# Fitting a nanobody to a strand edge and helix of acylphosphatase

This site on acylphosphatase posed a mixed chemical problem. An exposed strand offered backbone hydrogen bonds, while the helix beside it presented hydrophobic side chains among charges of both signs. A nanobody had to accommodate all of these in a single pose.

Target sequence: MKTLLVRISGKVQGVWYRGWTVETAKGLGLAGWVRNRADGTVEALFHGPEAAVEAMLIACRGGPPSARVDDLRVTPVAAPDQPGFSQKPSL

Starting nanobody: QLQLQESGPGLVKPSETLSLTCTVSGGSVLVSGYSSGWIRQPPGKGLEWIGDIYSHRIKLYNPSLENRVTISVDTSKNQFSLKLSSVTAADTAVYYCARSKSRFGPSLDFDVRGQGTLVTVSS

The two are predicted to dock like this:
């Protein structure tokens, strides 16, 4: 099991990134969350089997069709408190 | 043969930025299935993982250093680099660049490592 916090930079807000993230993470069986940040980035937490988390990060390099992903900055973190995958309020 | 060599200043003043470059020879800096990364060993202590860059340009960082560390790659020079900002005496260590199989997590288990370069943070 891996838990990674991801900050995604580029043209990633207003392009359905969060909705796409929820669908993709659920399809991979991941727990966690996704949200917008005030600095224009998307922040996400992914928790699950190593292969599924890796697949999710690779998918995030592409994102939904309207997105342009410039950078992914990743750190390992503690597992989430709750099961499932959701959108969180923007910060 | 794949070889990695660290270069950069051996002395850095407190509050400044530590900057190192790893030159890769005998292979490419970005290879599918592998990561290129940085580790360090403070005097008298064990190895500490700093961070990795992967062939997809995903960058994974030690959470204790994340707000001060940046790893970048220059494929035209076959090099990758480390910048660690706002250094203190605690950042004095031997710094190594390394090649590892991709793990998407902290790793001190590497296939190839450089010789290491001592960086001292001192006034």
């Amino acid at each position: 099991m891996k838990t990674l916090l991801v900050r995604i930079s580029g043209k990633v807000q207003g392009v359905w990134y969060r909705g796409w993230t929820v669908e993709t993470a659920k399809g991979l069986g991941l727990a966690g969350w996704v949200r917008n940040r005030a600095d224009g980035t998307v922040e996400a937490l992914f928790h699950g089997p190593e292969a599924a988390v890796e697949a999710m990060l690779i998918a995030c390099r592409g994102g939904p069709p309207s997105a342009r992903v410039d950078d992914l900055r990743v750190t390992p973190v503690a597992a989430p408190d709750q099961p499932g995958f959701s959108q969180k309020p923007s910060l | 043969q794949l070889q990695l060599q660290e270069s950069g200043p051996g002395l850095v003043k407190p509050s400044e930025t530590l900057s190192l470059t790893c030159t890769v020879s005998g292979g490419s800096v970005l290879v599918s299935g592998y990561s290129s990364g940085w580790i360090r060993q403070p005097p008298g202590k064990g190895l500490e993982w700093i961070g990795d860059i992967y062939s997809h340009r995903i960058k994974l960082y030690n959470p204790s250093l994340e707000n001060r560390v940046t790893i970048s790659v220059d494929t035209s020079k076959n090099q990758f680099s480390l910048k660690l900002s706002s250094v203190t005496a605690a950042d004095t260590a031997v710094y190594y660049c390394a090649r590892s199989k991709s793990r998407f997590g902290p790793s001190l288990d590497f296939d190839v490592r450089g010789q290491g370069t001592l960086v001292t943070v001192s006034s």

All structures and binding changes were predicted and scored by computer, not measured at the bench. Residues are numbered sequentially along each chain, without an antibody numbering scheme.

In the starting model, the binder's CDR2 ran along the target strand from Asp71 to Pro76 and also reached the helix at target Leu57, Ile58 and Arg61. CDR3 touched the helix and target Pro76, and framework residues added contacts along the strand. Each variant was compared with the parent sequence, meaning the best design up to that point.

## CDR2 along the target strand

K59T, in CDR2, was predicted to be neutral. Binder Lys59 had formed a salt bridge with target Asp71 and backbone hydrogen bonds with target Leu72 and Val74. Threonine gave up the salt bridge, kept the backbone pairing and added a hydrogen bond to the backbone of target Leu72, which may have offset the loss. The parent sequence kept its lysine.

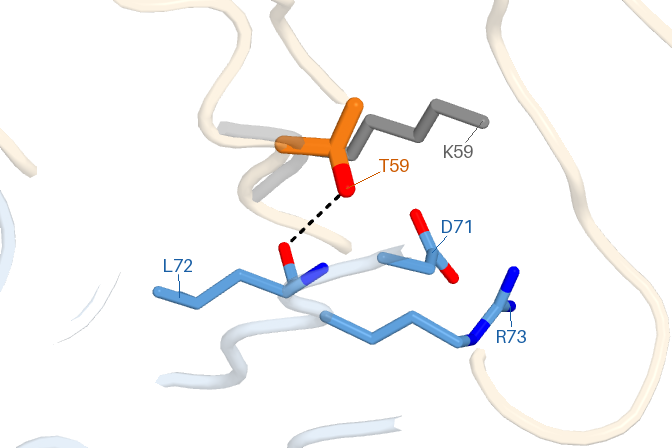
K59T with the old side chain in gray, the new one in orange, and target Asp71, Leu72 and Arg73 in blue. These views use one predicted model apiece and draw its polar contacts as dashes; a bond that most other predictions lack is treated as absent in the text.

The Y61M variant was predicted to bind much more weakly. Binder Tyr61, also in CDR2, had rested against target Arg73 while pairing its backbone with target Val74. Methionine yielded no reliable model of the complex and was not adopted. A flat ring may support an arginine side chain better than a flexible thioether can.

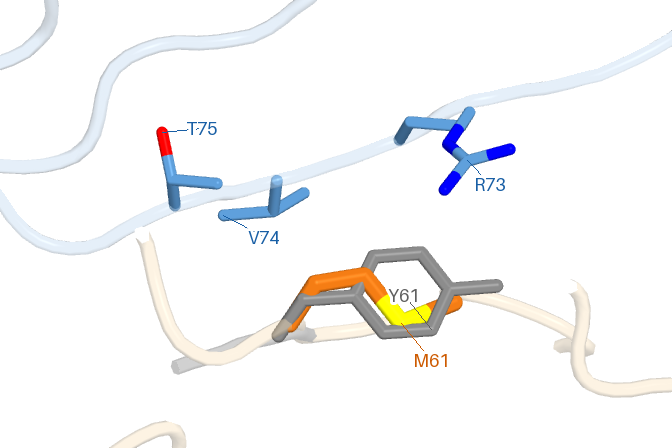
Y61M beside target Arg73, Val74 and Thr75.

## CDR3 against the helix

F104W, in CDR3, was far superior by the score. Binder Phe104 had lain against Glu54 and Leu57 of the target helix. Tryptophan retained these contacts and extended to target Glu50 and Leu4. The larger ring probably covered more nonpolar surface, which the methylene groups of glutamate can supply as well as leucine. This replacement entered the parent sequence.

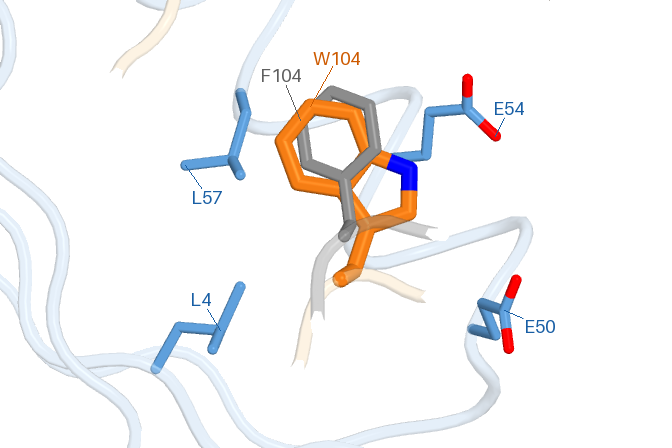
F104W among target Leu4, Glu50, Glu54 and Leu57.

## CDR2 between strand and helix

The replacement L60S was predicted to be strongly deleterious. In the parent sequence, binder Leu60 sat against Val74 and Thr75 of the target strand. With serine the binder could not be placed with confidence, plausibly because a small polar group cannot cover that surface as leucine does. Leucine stayed.

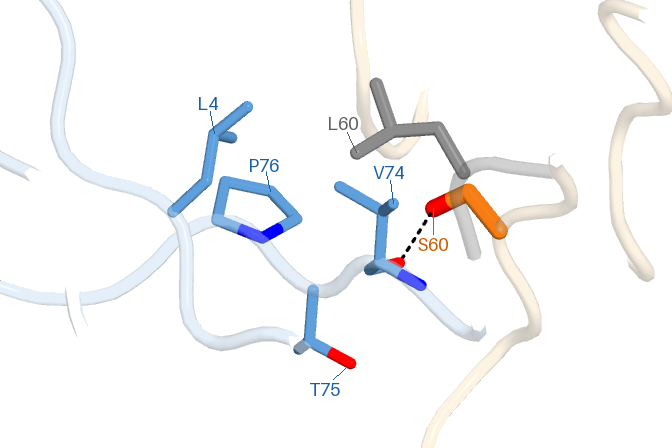
L60S with target Leu4, Val74, Thr75 and Pro76.

R57K left predicted binding about the same. Neither arginine nor lysine at this CDR2 position made a persistent contact with the target, so the exchange had little to disturb in this pose. It was not carried forward.

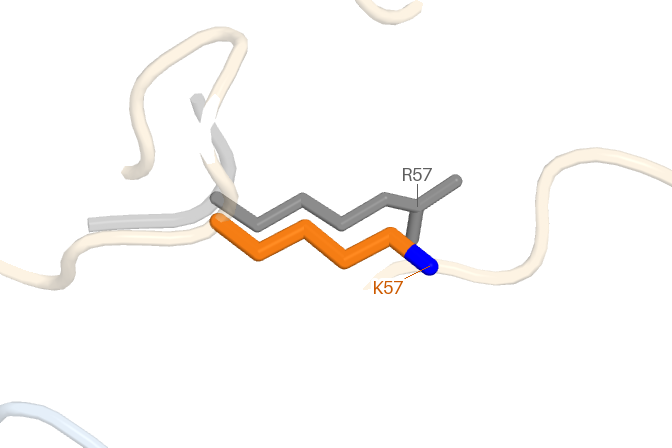
R57K, with no target residue near enough to be drawn.

With S55D, the nanobody was predicted to bind more tightly. Binder Ser55 had lacked a stable partner, whereas aspartate formed a salt bridge with Arg61 of the target helix. Its CDR2 neighbors changed too: binder Arg57 gained a hydrogen bond to the backbone of target Arg61 and paired its own backbone with target Leu72. Meanwhile, binder His56 lost contact with target Ile58, and binder Leu60 with target Thr75. The new charge pair seemed to seat the loop differently, extending its pairing with the strand. S55D joined F104W in the parent sequence.

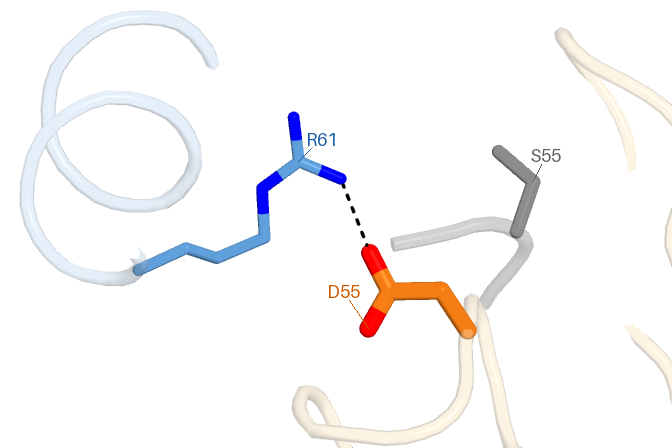
S55D and target Arg61, with the old binder laid onto the new pose.

## The strand around target Asp71 and Arg73

Y61L was inferior by the score. Leucine preserved the backbone hydrogen bond to target Val74 but lost the tyrosine's packing against target Arg73. Elsewhere, binder Ile58 came away from target Leu57, binder Leu60 regained target Thr75, and binder Trp104 gained a hydrogen bond to target Glu54. Hydrophobic character alone apparently could not stand in for the ring, and tyrosine was retained.

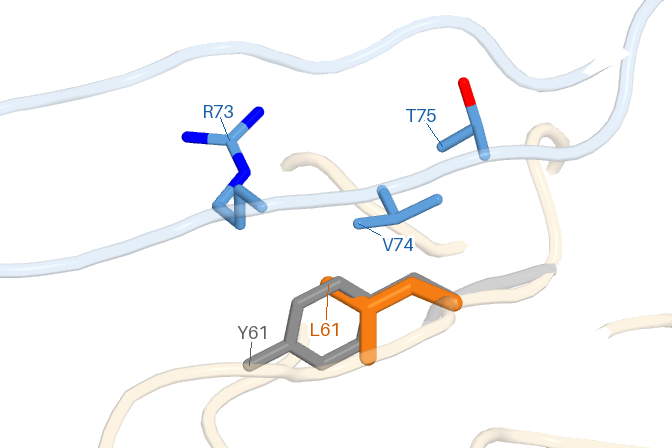
Y61L next to target Arg73, Val74 and Thr75.

Much weaker binding was predicted for K59W, which was discarded. Lysine had supplied the salt bridge to target Asp71 alongside its backbone pairing, and the tryptophan variant gave no trustworthy pose for comparison. Either the lost charge or a bulky ring at the strand edge could have been responsible.

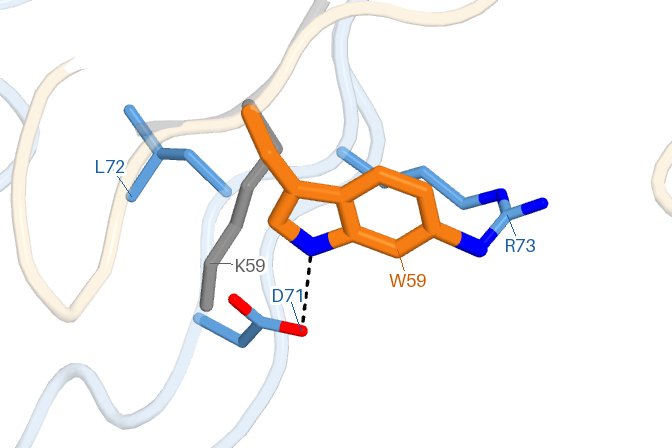
K59W with target Asp71, Leu72 and Arg73.

K59I was also predicted to be very harmful. Of the lysine's contacts, isoleucine kept only the backbone hydrogen bond to target Val74, losing both the salt bridge to target Asp71 and the pairing with target Leu72. Isoleucine generally suits strands, but that tendency seemed insufficient to replace those polar contacts. The parent sequence was unchanged.

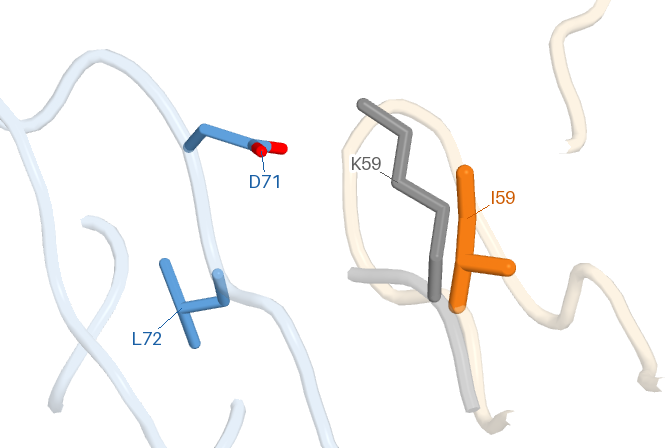
K59I beside target Asp71 and Leu72.

The Y61G variant was far inferior by the score and was dropped. Glycine removed the side chain that had lain against target Arg73, and no dependable complex emerged. Its flexibility may also have loosened the backbone facing target Val74. Together with methionine and leucine, it suggested a preference for the tyrosine ring here.

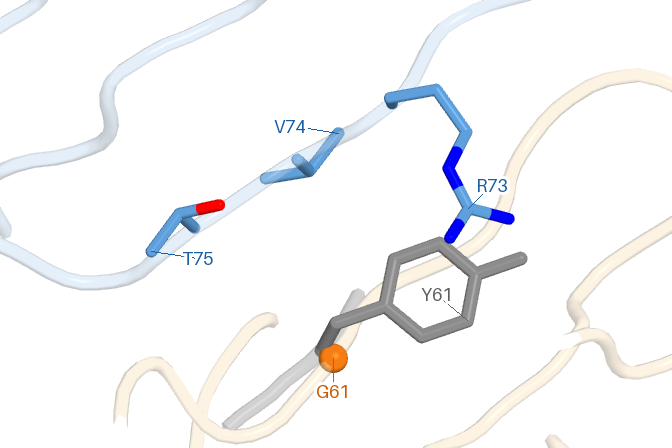
Y61G with target Arg73, Val74 and Thr75.

## The CDR2 loop near target Arg61 and Leu72

R57D was predicted to be deleterious. In the parent sequence, binder Arg57 touched target Asp70 and made hydrogen bonds to the backbones of target Arg61 and Leu72, although it sat close to the positive charge of that Arg61. Aspartate traded these contacts for a salt bridge to target Arg61, while binder Asp55 lost its own bridge to that residue.

Binder Ile58 and Lys59 also lost their contacts with target Leu72. On the helix side, binder His56 and Ile58 gained packing against target Ile58, and His56 a backbone hydrogen bond to target Arg61. The new carboxylate may have competed with binder Asp55 and drawn the loop off the strand, so relieving an apparent charge conflict came at a net cost. Arginine was kept.

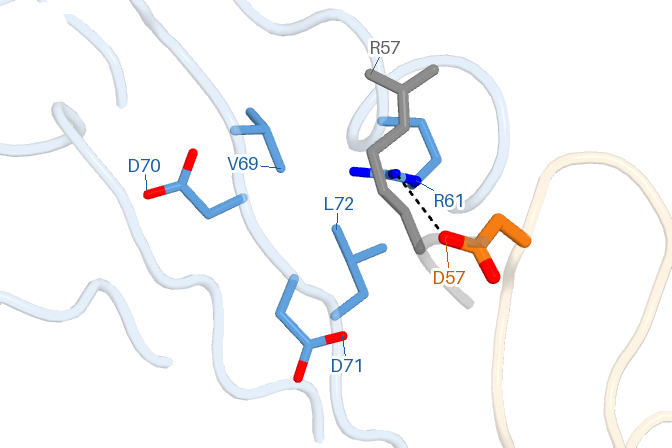
R57D among target Arg61, Val69, Asp70, Asp71 and Leu72.

For I58R, the prediction was much weaker binding. Binder Ile58 had nestled between Leu57 and Arg61 of the target helix and Leu72 of the target strand. The arginine variant could not be reliably positioned and was set aside. A long cationic side chain probably suited neither the leucines nor the neighboring target arginine.

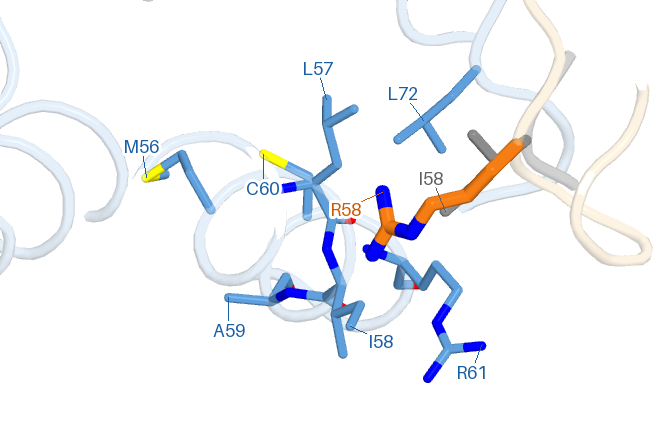
I58R laid onto the earlier design's pose, with target residues including Leu57, Ile58, Arg61 and Leu72.

K59T, now tested alongside F104W and S55D, was predicted to be strongly harmful. Locally it behaved as before, losing the salt bridge to target Asp71, keeping the backbone pairing and adding a hydrogen bond to the backbone of target Leu72. This time, however, binder Asp55 lost its salt bridge, and binder Arg57 its hydrogen bonds to target Arg61 and Leu72. Binder His56 and Leu60 recovered contacts they had made earlier.

The loop thus appeared to revert toward its arrangement before S55D. Binder Lys59 may have helped hold the newer arrangement, which would explain why a once neutral replacement had become costly. Lysine remained.

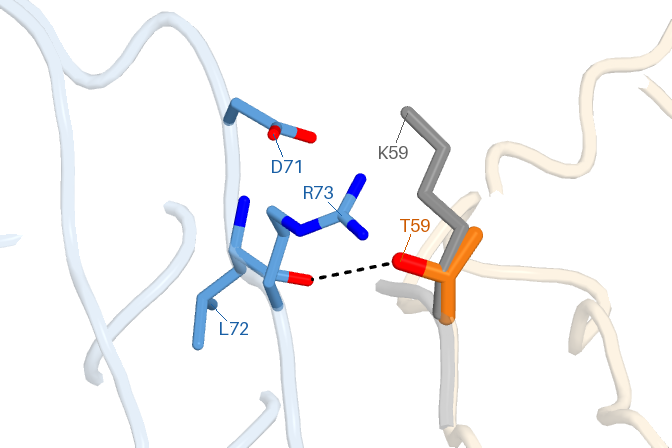
K59T next to target Asp71, Leu72 and Arg73.

Repeated on the current parent sequence, R57K was far inferior by the score. Arginine now had contacts to lose, and lysine held none of them steadily. The salt bridge from binder Asp55 disappeared, as did the pairing of binder Lys59 with target Leu72. Binder His56 returned to target Ile58, and binder Leu60 to target Thr75 and Pro76. Positive charge alone was evidently not enough to hold the loop, and the variant was rejected.

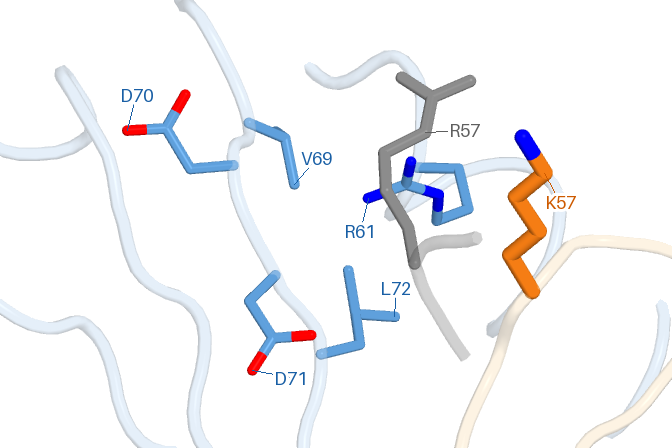
R57K with target Arg61, Val69, Asp70, Asp71 and Leu72.

R57V was predicted to be harmless, with no clear gain. Valine lost the hydrogen bond to the backbone of target Arg61, but also removed the nearby like charge. It kept the backbone pairing with target Leu72 and lay against target Asp70, Asp71 and Leu72. The salt bridge from binder Asp55 survived, and binder Trp104 gained a hydrogen bond to target Glu54. Read alongside aspartate and lysine, this suggested that preserving the loop's arrangement mattered more here than charge. The parent sequence still kept arginine.

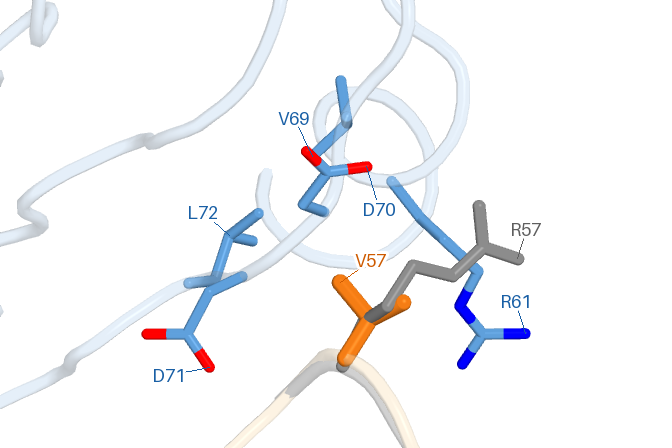
R57V among target Arg61, Val69, Asp70, Asp71 and Leu72.

The D55N variant was predicted to bind far more weakly and was not adopted. Asparagine resembles aspartate in size but is uncharged, and it made no lasting contact in place of the salt bridge to target Arg61. Binder Arg57 again lost its hydrogen bonds, while binder His56 settled against target Ile58, and binder Leu60 against target Thr75 and Pro76. Since serine had also left this position unengaged, the negative charge was the likely source of the benefit.

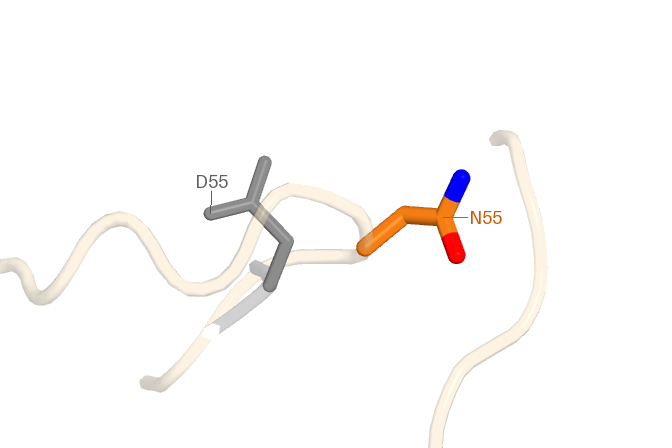
D55N, with the old binder laid onto the new pose and no target residue near enough to be drawn.

## The interface as a whole

The best design carried S55D/F104W. Its interface was modelled with confidence, and it was far superior to the starting nanobody by the score.

Final sequence: QLQLQESGPGLVKPSETLSLTCTVSGGSVLVSGYSSGWIRQPPGKGLEWIGDIYDHRIKLYNPSLENRVTISVDTSKNQFSLKLSSVTAADTAVYYCARSKSRWGPSLDFDVRGQGTLVTVSS

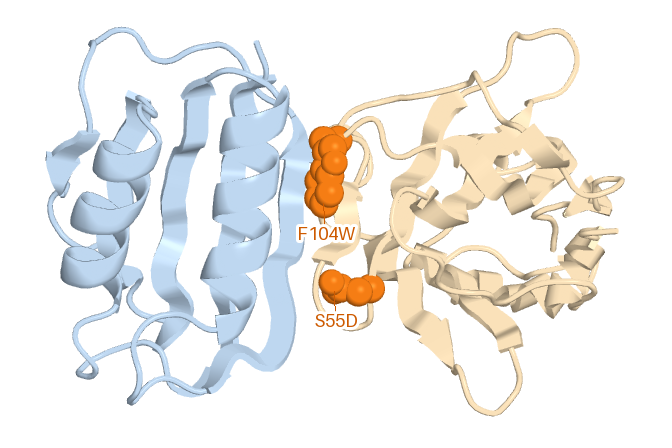
The final complex, with the target in pale blue, the binder in pale orange, and the side chains changed by S55D/F104W as orange spheres.

Against the helix, the predictions favored a large aromatic side chain at binder position 104, where tryptophan covered target Glu50, Glu54 and Leu57 in the final model. They also favored a carboxylate at binder position 55 facing target Arg61, and hydrophobic Ile58 in the binder spanning helix and strand. Along the strand, they favored backbone pairing with target Leu72 and Val74, supported by binder Lys59 opposite target Asp71, binder Leu60 on target Val74, and binder Tyr61 against target Arg73. Binder position 57 accepted arginine or valine, both of which preserved that pairing. The framework contacts were never varied, so their importance remained untested.

In the binder, the predictions argued against removing the ring at position 61, putting a charge at 58 or a small polar residue at 60, and neutralizing 55. Once Asp55 was present, they also disfavored aspartate or lysine at 57 and every replacement tried at 59, so a replacement predicted to be neutral deserved a fresh test after a neighbor had changed.